Mutating a nanobody against a SinR/xre family regulator

The target is a SinR/xre family transcription regulator from Bacillales: MLNKRLSLLRKEHNLKQEELAKILGVARTTYGMYEQGKRNPDYETLQKIADYFNVTADYLLGRSDDPNQNEDENFDPLEELKQFMIENNMQGTDLGFYDIEKWKQLSREDIEDVKKHFEYVLHRARERNKENK

The starting binder is a nanobody, numbered sequentially along its chain: QVQLQESGGGLVQAGGSLRVSCAASGRTFSIRTMAWFRQAPGKEREFLAAMPRNGKTFYGDSVRGRFTISRDYAKNSVDLQLDGLRPEDTAVYYCAAYVRDRSGGLWESNNYWGQGTQVTVSS

All structures and outcomes here are computed predictions, and none has been tested experimentally.

What happens when the binder's CDR2 is mutated from F to E at position 58? Predicted binding is weaker, so the starting design remains the reference, the best design so far. F58 lies against the target's I23, D51 and Y52, whereas the variant cannot be placed reliably. Glutamate probably suits this patch poorly, bringing a negative charge near D51 and removing a nonpolar ring.

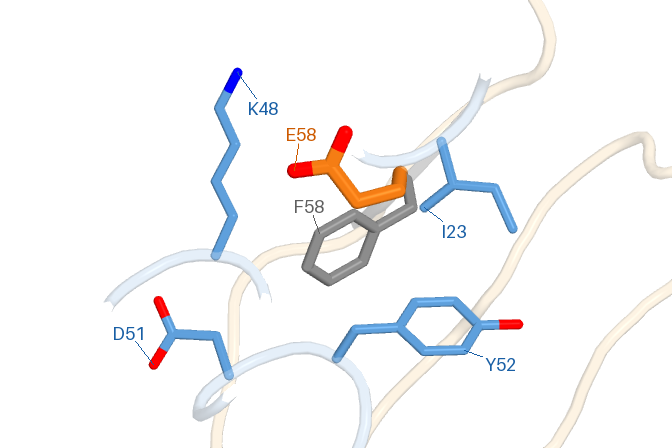
F to E at position 58, overlaid on the reference pose near target I23, D51 and Y52, with the old side chain gray, the new one orange and target residues blue. Throughout, dashed lines are the polar contacts of just the one model drawn; the text counts only contacts that most of the models share.

How does F to L at position 58 compare? It also scores below the reference and is set aside, again with an uncertain pose. Leucine is nonpolar but smaller and not flat, which suggests that hydrophobicity alone does not satisfy the target's I23 and Y52.

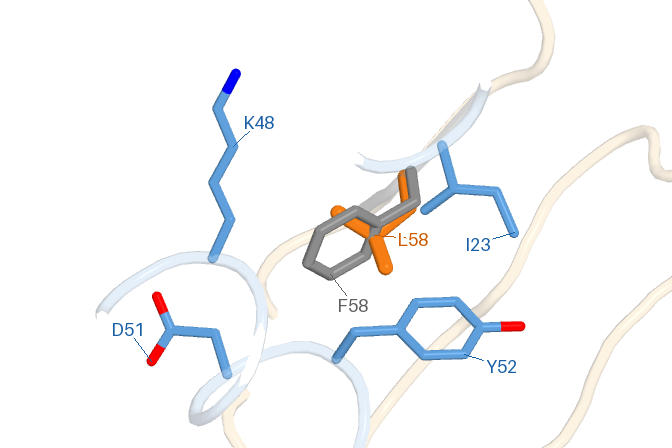
F to L at position 58, overlaid on the reference pose near target I23, D51 and Y52.

What does F to N at position 29, in CDR1, do? The modelled interaction gets weaker, and F29 stays. Its ring rests on the target's K115, a lysine whose long carbon chain offers some nonpolar surface. Asparagine may cover that surface less well, but the variant has no dependable pose to show this.

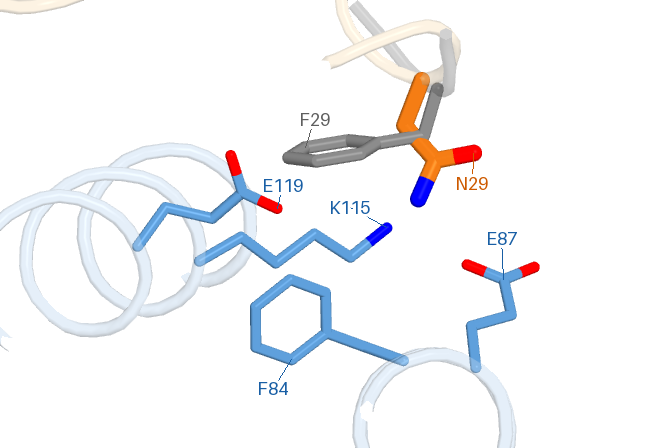
F to N at position 29, overlaid on the reference pose near target F84, E87, K115 and E119.

What follows from K to G at position 56, in CDR2? Predicted binding is about the same, and the reference is unchanged. K56 touches the target's D51 and forms a salt bridge with it, while glycine makes no lasting contact. Elsewhere, the binder's P52 meets D51 and its R32 gains a hydrogen bond to the target's N54. Either these compensate or the salt bridge contributes little.

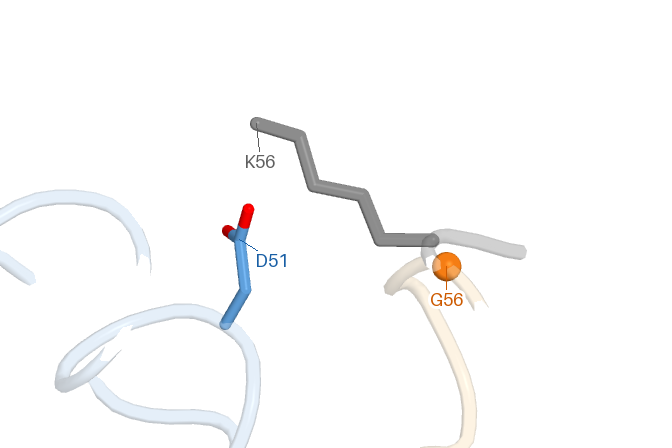
K to G at position 56, beside target D51.

What if S to R at position 30, F to Y at position 58 and Y to R at position 98 come together? Predicted affinity decreases, and none is kept. In the reference, S30 in CDR1 has no regular partner, F58 covers its patch, and Y98 in CDR3 lies against the target's E12 and H13, hydrogen bonding to E12. The variant's placement is uncertain, and no single mutation can be blamed.

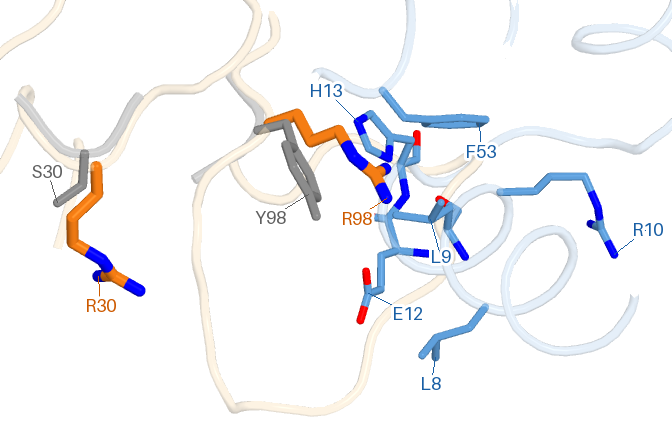
Y to R at position 98 and S to R at position 30, overlaid on the reference pose with target L9, E12, H13 and F53.

How does the binder respond to N to Y at position 54, in CDR2? The variant scores level with the reference and is not adopted. The binder's asparagine only grazes the target's D51 and N54, while the longer tyrosine hydrogen bonds to the target's E80. The pose moves and the binder's K56 loses its salt bridge, so gains and losses may cancel.

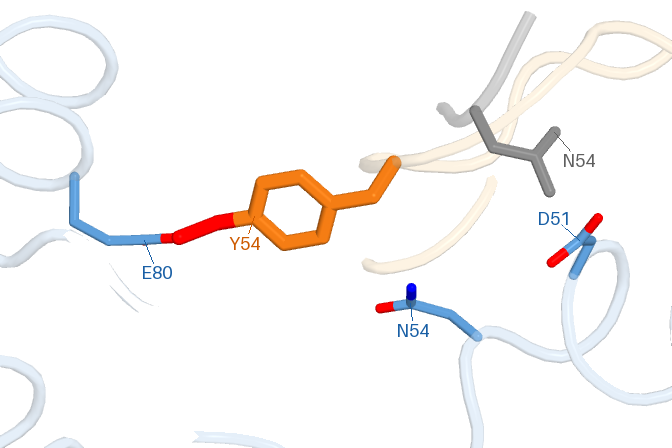
N to Y at position 54, with target D51, N54 and E80.

What about R to Q at position 32, in CDR1? Predicted binding is stronger, and this variant becomes the reference. The arginine hydrogen bonds to the target's N68, whereas glutamine bonds to the target's N54. The binder resettles, with framework residue R45 against the target's N14 and F47 reaching the target's L15 and E19. A like-charge pairing of binder E44 and target E18 also disappears. The shorter, neutral amide may allow a better overall fit.

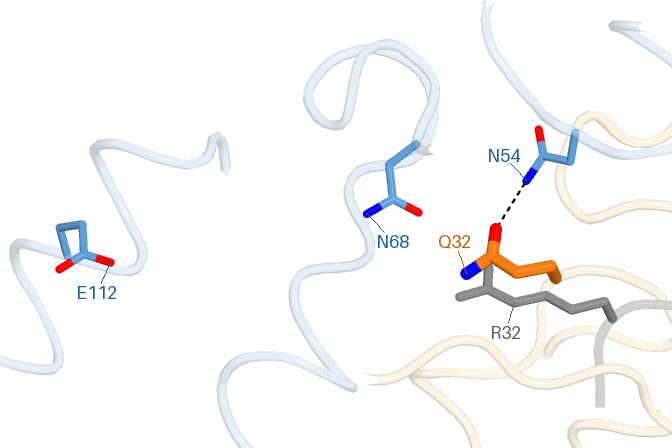
R to Q at position 32, with target N54, N68 and E112.

On this reference, what is the effect of F to I at position 58? Predicted affinity decreases sharply, so F58 is retained. No convincing pose replaces the one in which it covers the target's I23, D51 and Y52. Isoleucine branches close to the backbone and, like leucine, probably cannot reproduce the ring's broad face.

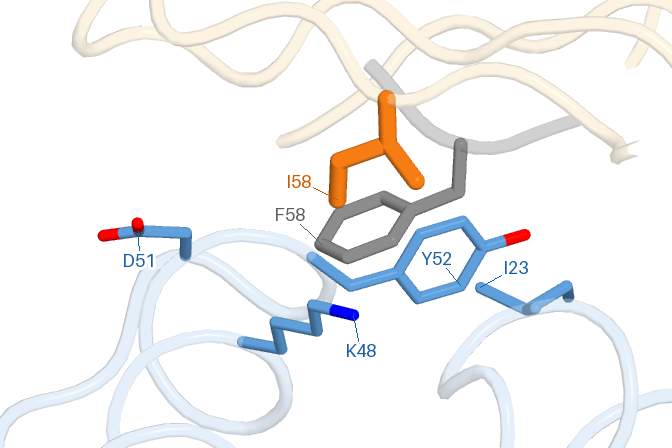
F to I at position 58, with target I23, K48, D51 and Y52.

What comes of Y to F at position 98? The modelled interaction gets weaker, and the mutation is dropped. The ring still lies against the target's E12 and H13, but without its hydroxyl it cannot hydrogen bond to E12. That bond probably matters, although the binder's F47 also loses its contacts with the target's L15 and E19.

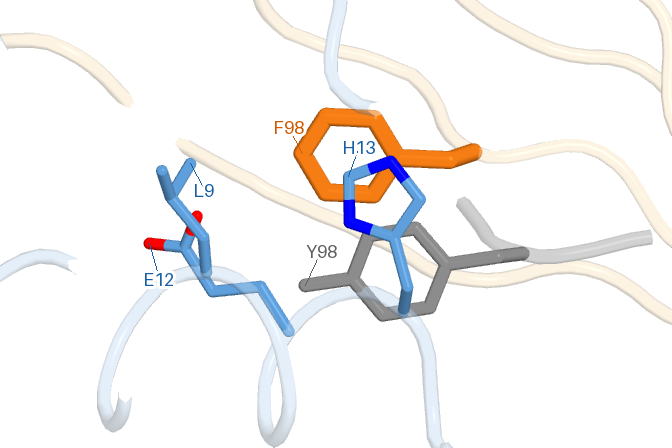
Y to F at position 98, with target L9, E12 and H13.

Where does R to H at position 53, in CDR2, leave the design? It scores below the reference, which stands. Both side chains merely brush the target's N54, and the only other change is a new contact between binder S109 and target E12. The contacts do not explain this result.

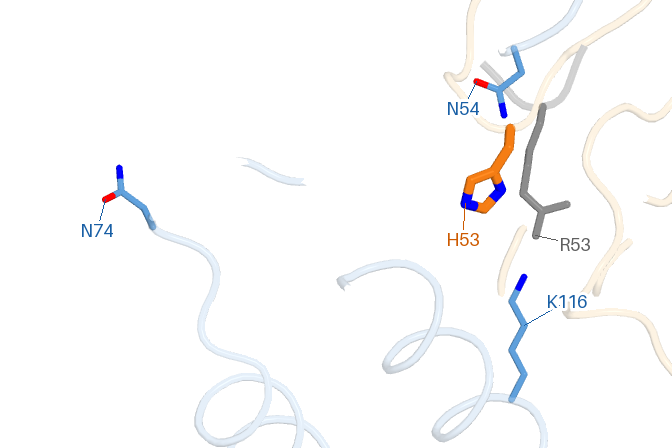
R to H at position 53, with target N54, N74 and K116.

How does F to H at position 29 fare? Predicted binding hardly changes, and the mutation is not kept. In the current reference, F29 has no consistent partner. Histidine settles against the target's E79, but the pose shifts and the binder's R45 and F47 give up some contacts, which may offset the gain.

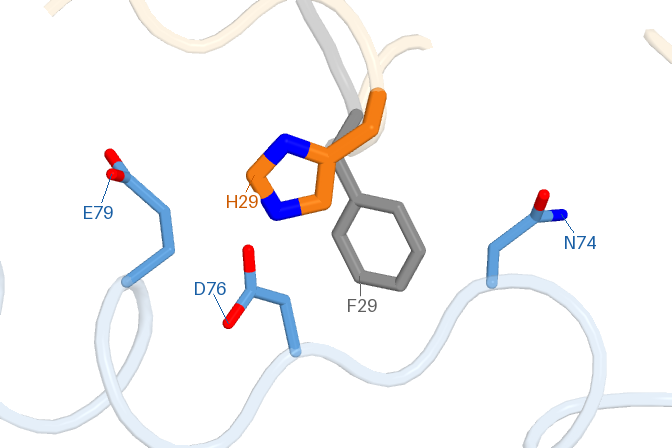
F to H at position 29, with the old binder overlaid on the new pose near target N74, D76 and E79.

What results from combining Q to D at position 32, R to Y at position 100 and N to D at position 111? Predicted binding is much weaker, and all three are discarded. In the reference, Q32 bonds to the target's N54. In CDR3, R100 bonds to the backbone of target F53 and N54 and touches P67, while N111 bonds to the backbone of target E12. The variant has no reliable pose. Backbone carbonyls need hydrogen bond donors, which aspartate side chains normally lack, and added negative charge may be unwelcome near acidic residues. The individual effects cannot be separated.

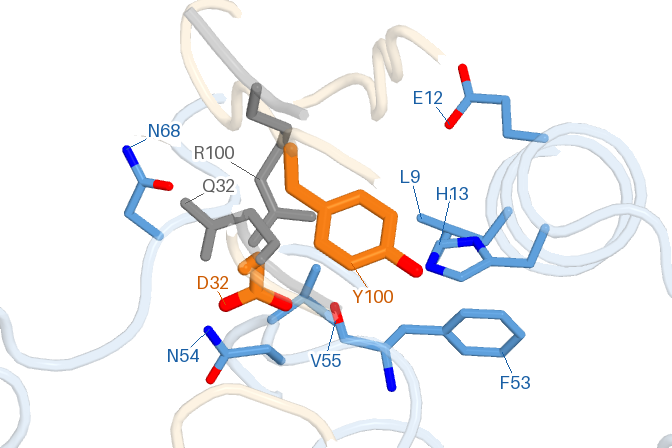
R to Y at position 100 and Q to D at position 32, overlaid on the reference pose with target F53, N54 and N68.

And R to T at position 27, F to L at position 29 and Y to L at position 98? Predicted affinity decreases, leaving the reference in place. The two CDR1 positions had no stable contacts, but in the shifted pose T27 grazes the target's E119 and L29 rests on its F84 and K115. L98 touches the target's E12 and H13 without a hydrogen bond. This echoes the loss seen with F98, though the other mutations may contribute.

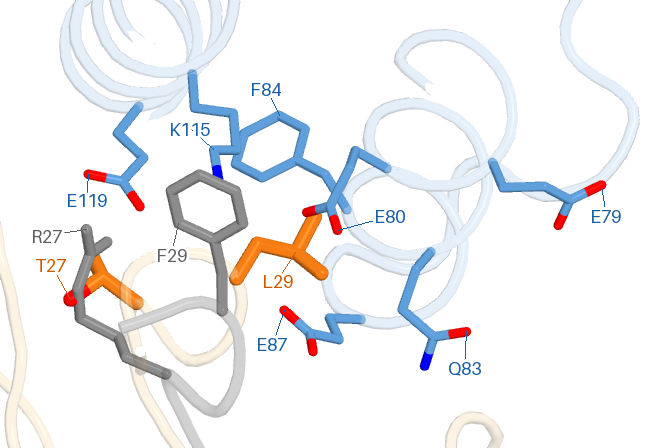
F to L at position 29 and R to T at position 27, with target F84, K115 and E119.

What does T to Q at position 33, in CDR1, bring? The modelled interaction gets stronger, making this variant the reference. Threonine scarcely reaches the target's H13 and Y52, while glutamine lies against Y52 and hydrogen bonds to its backbone. The extra length probably puts a polar group within bonding distance. Elsewhere, the N54 residues of the two chains form a hydrogen bond, and binder Y73 and N76 meet target I86 and E87.

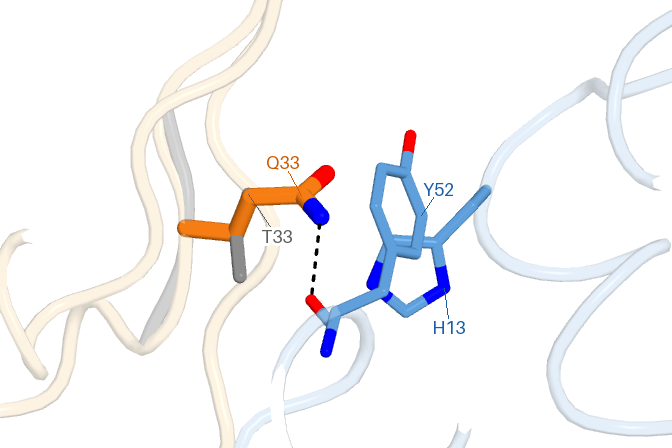
T to Q at position 33, with the old binder overlaid on the new pose near target H13 and Y52.

What happens with G to A at position 26, Y to N at position 98 and L to G at position 106? The variant scores above the reference and replaces it, carrying all three forward. Position 26 in CDR1 loses a faint contact with the target's E119, and position 106 in CDR3 has no steady partner either way. N98 hydrogen bonds to the target's H13 and the backbone of E12 while still lying against H13. The pose shifts, bringing binder N111 against target H13 and N14, and framework residue W113 into a hydrogen bond with N14. A compact amide may suit this polar site, but its effect is not isolated.

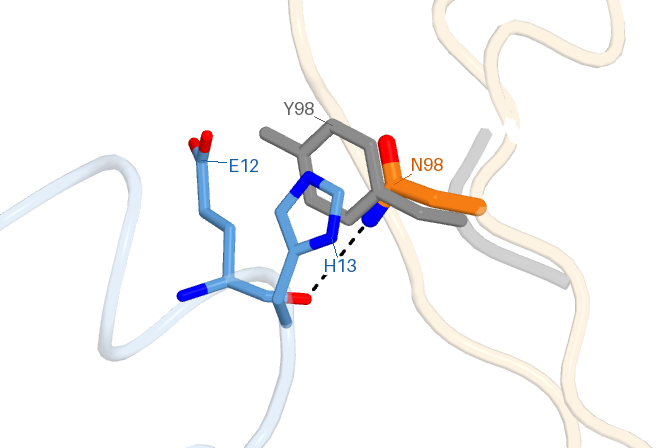
Y to N at position 98, with the old binder overlaid on the new pose near target E12 and H13.

What is the combined effect of A to F at position 26, A to P at position 50 and F to Y at position 58? The modelled interaction gets far weaker, and none is retained. A26 has no regular contact, but A50 in CDR2 and F58 both lie against the target's Y52. Proline may distort the backbone, and tyrosine's hydroxyl may not fit. With no trustworthy pose and three mutations at once, the cause remains open.

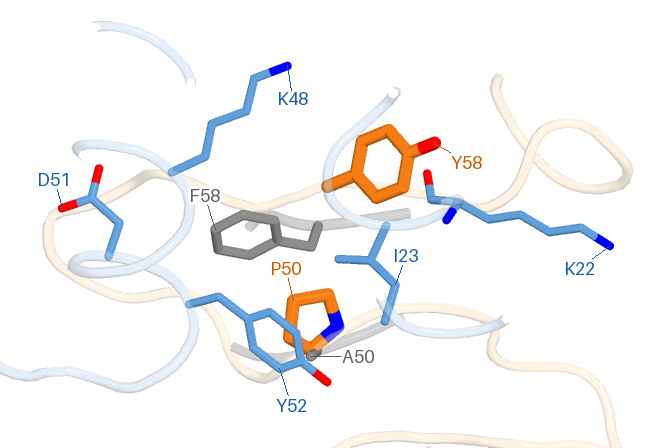
F to Y at position 58 and A to P at position 50, overlaid on the reference pose near target I23, D51 and Y52.

What about F to Y at position 29? Predicted affinity is essentially unchanged, so the reference holds. F29 now just skims the target's Q83, whereas tyrosine lies against both E80 and Q83. As with histidine at this position, added contact brings no clear predicted benefit.

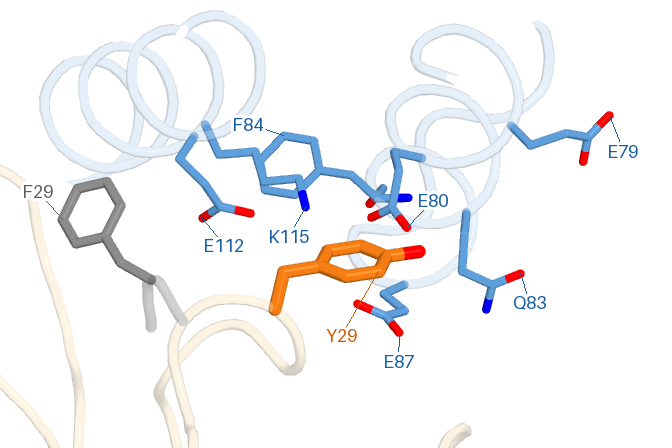
F to Y at position 29, with the old binder overlaid on the new pose near target E80, Q83 and F84.

The best design overall carries G to A at position 26, R to Q at position 32, T to Q at position 33, Y to N at position 98 and L to G at position 106. Its predicted binding is much stronger than that of the start, and its interface is modelled with confidence.

Its sequence is: QVQLQESGGGLVQAGGSLRVSCAASARTFSIQQMAWFRQAPGKEREFLAAMPRNGKTFYGDSVRGRFTISRDYAKNSVDLQLDGLRPEDTAVYYCAANVRDRSGGGWESNNYWGQGTQVTVSS

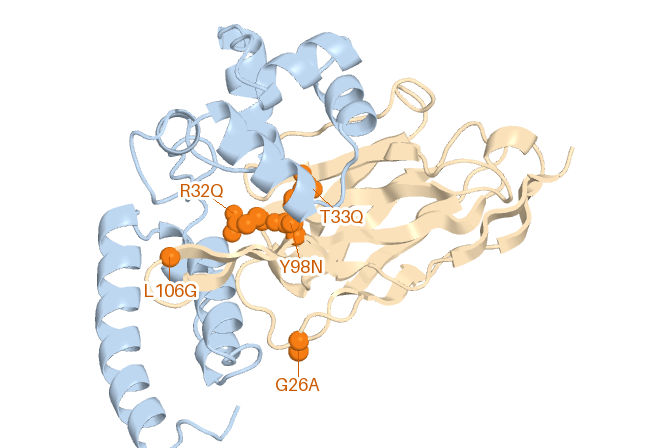
The final complex, with the target pale blue, the binder pale orange and side chains that differ from the start as orange spheres.

For this target, the predictions favor close packing around its I23 and Y52, supplied by the binder's F47, A50, P52 and above all F58. They also favor neutral amides nearby: binder Q32 toward target N54, and Q33 toward target H13 and Y52. Binder position 98 appears to need a side chain that hydrogen bonds around target E12 and H13, as tyrosine and asparagine do.

The best model also keeps binder R100 bonded to the backbone of target F53 and N54, W107 against target P67 and N68, and N111 and W113 at target N14. In the framework, F37 covers target L15, while E44 and R45 form salt bridges with target K16 and E19. None of these binder residues is varied alone.

The predictions argue against acidic or aliphatic replacements at binder position 58, a purely nonpolar side chain at 98, asparagine at 29 and histidine at 53. They give little reward for the salt bridge from position 56, or for extra contacts from positions 29 and 54 to the target's E79, E80 and Q83.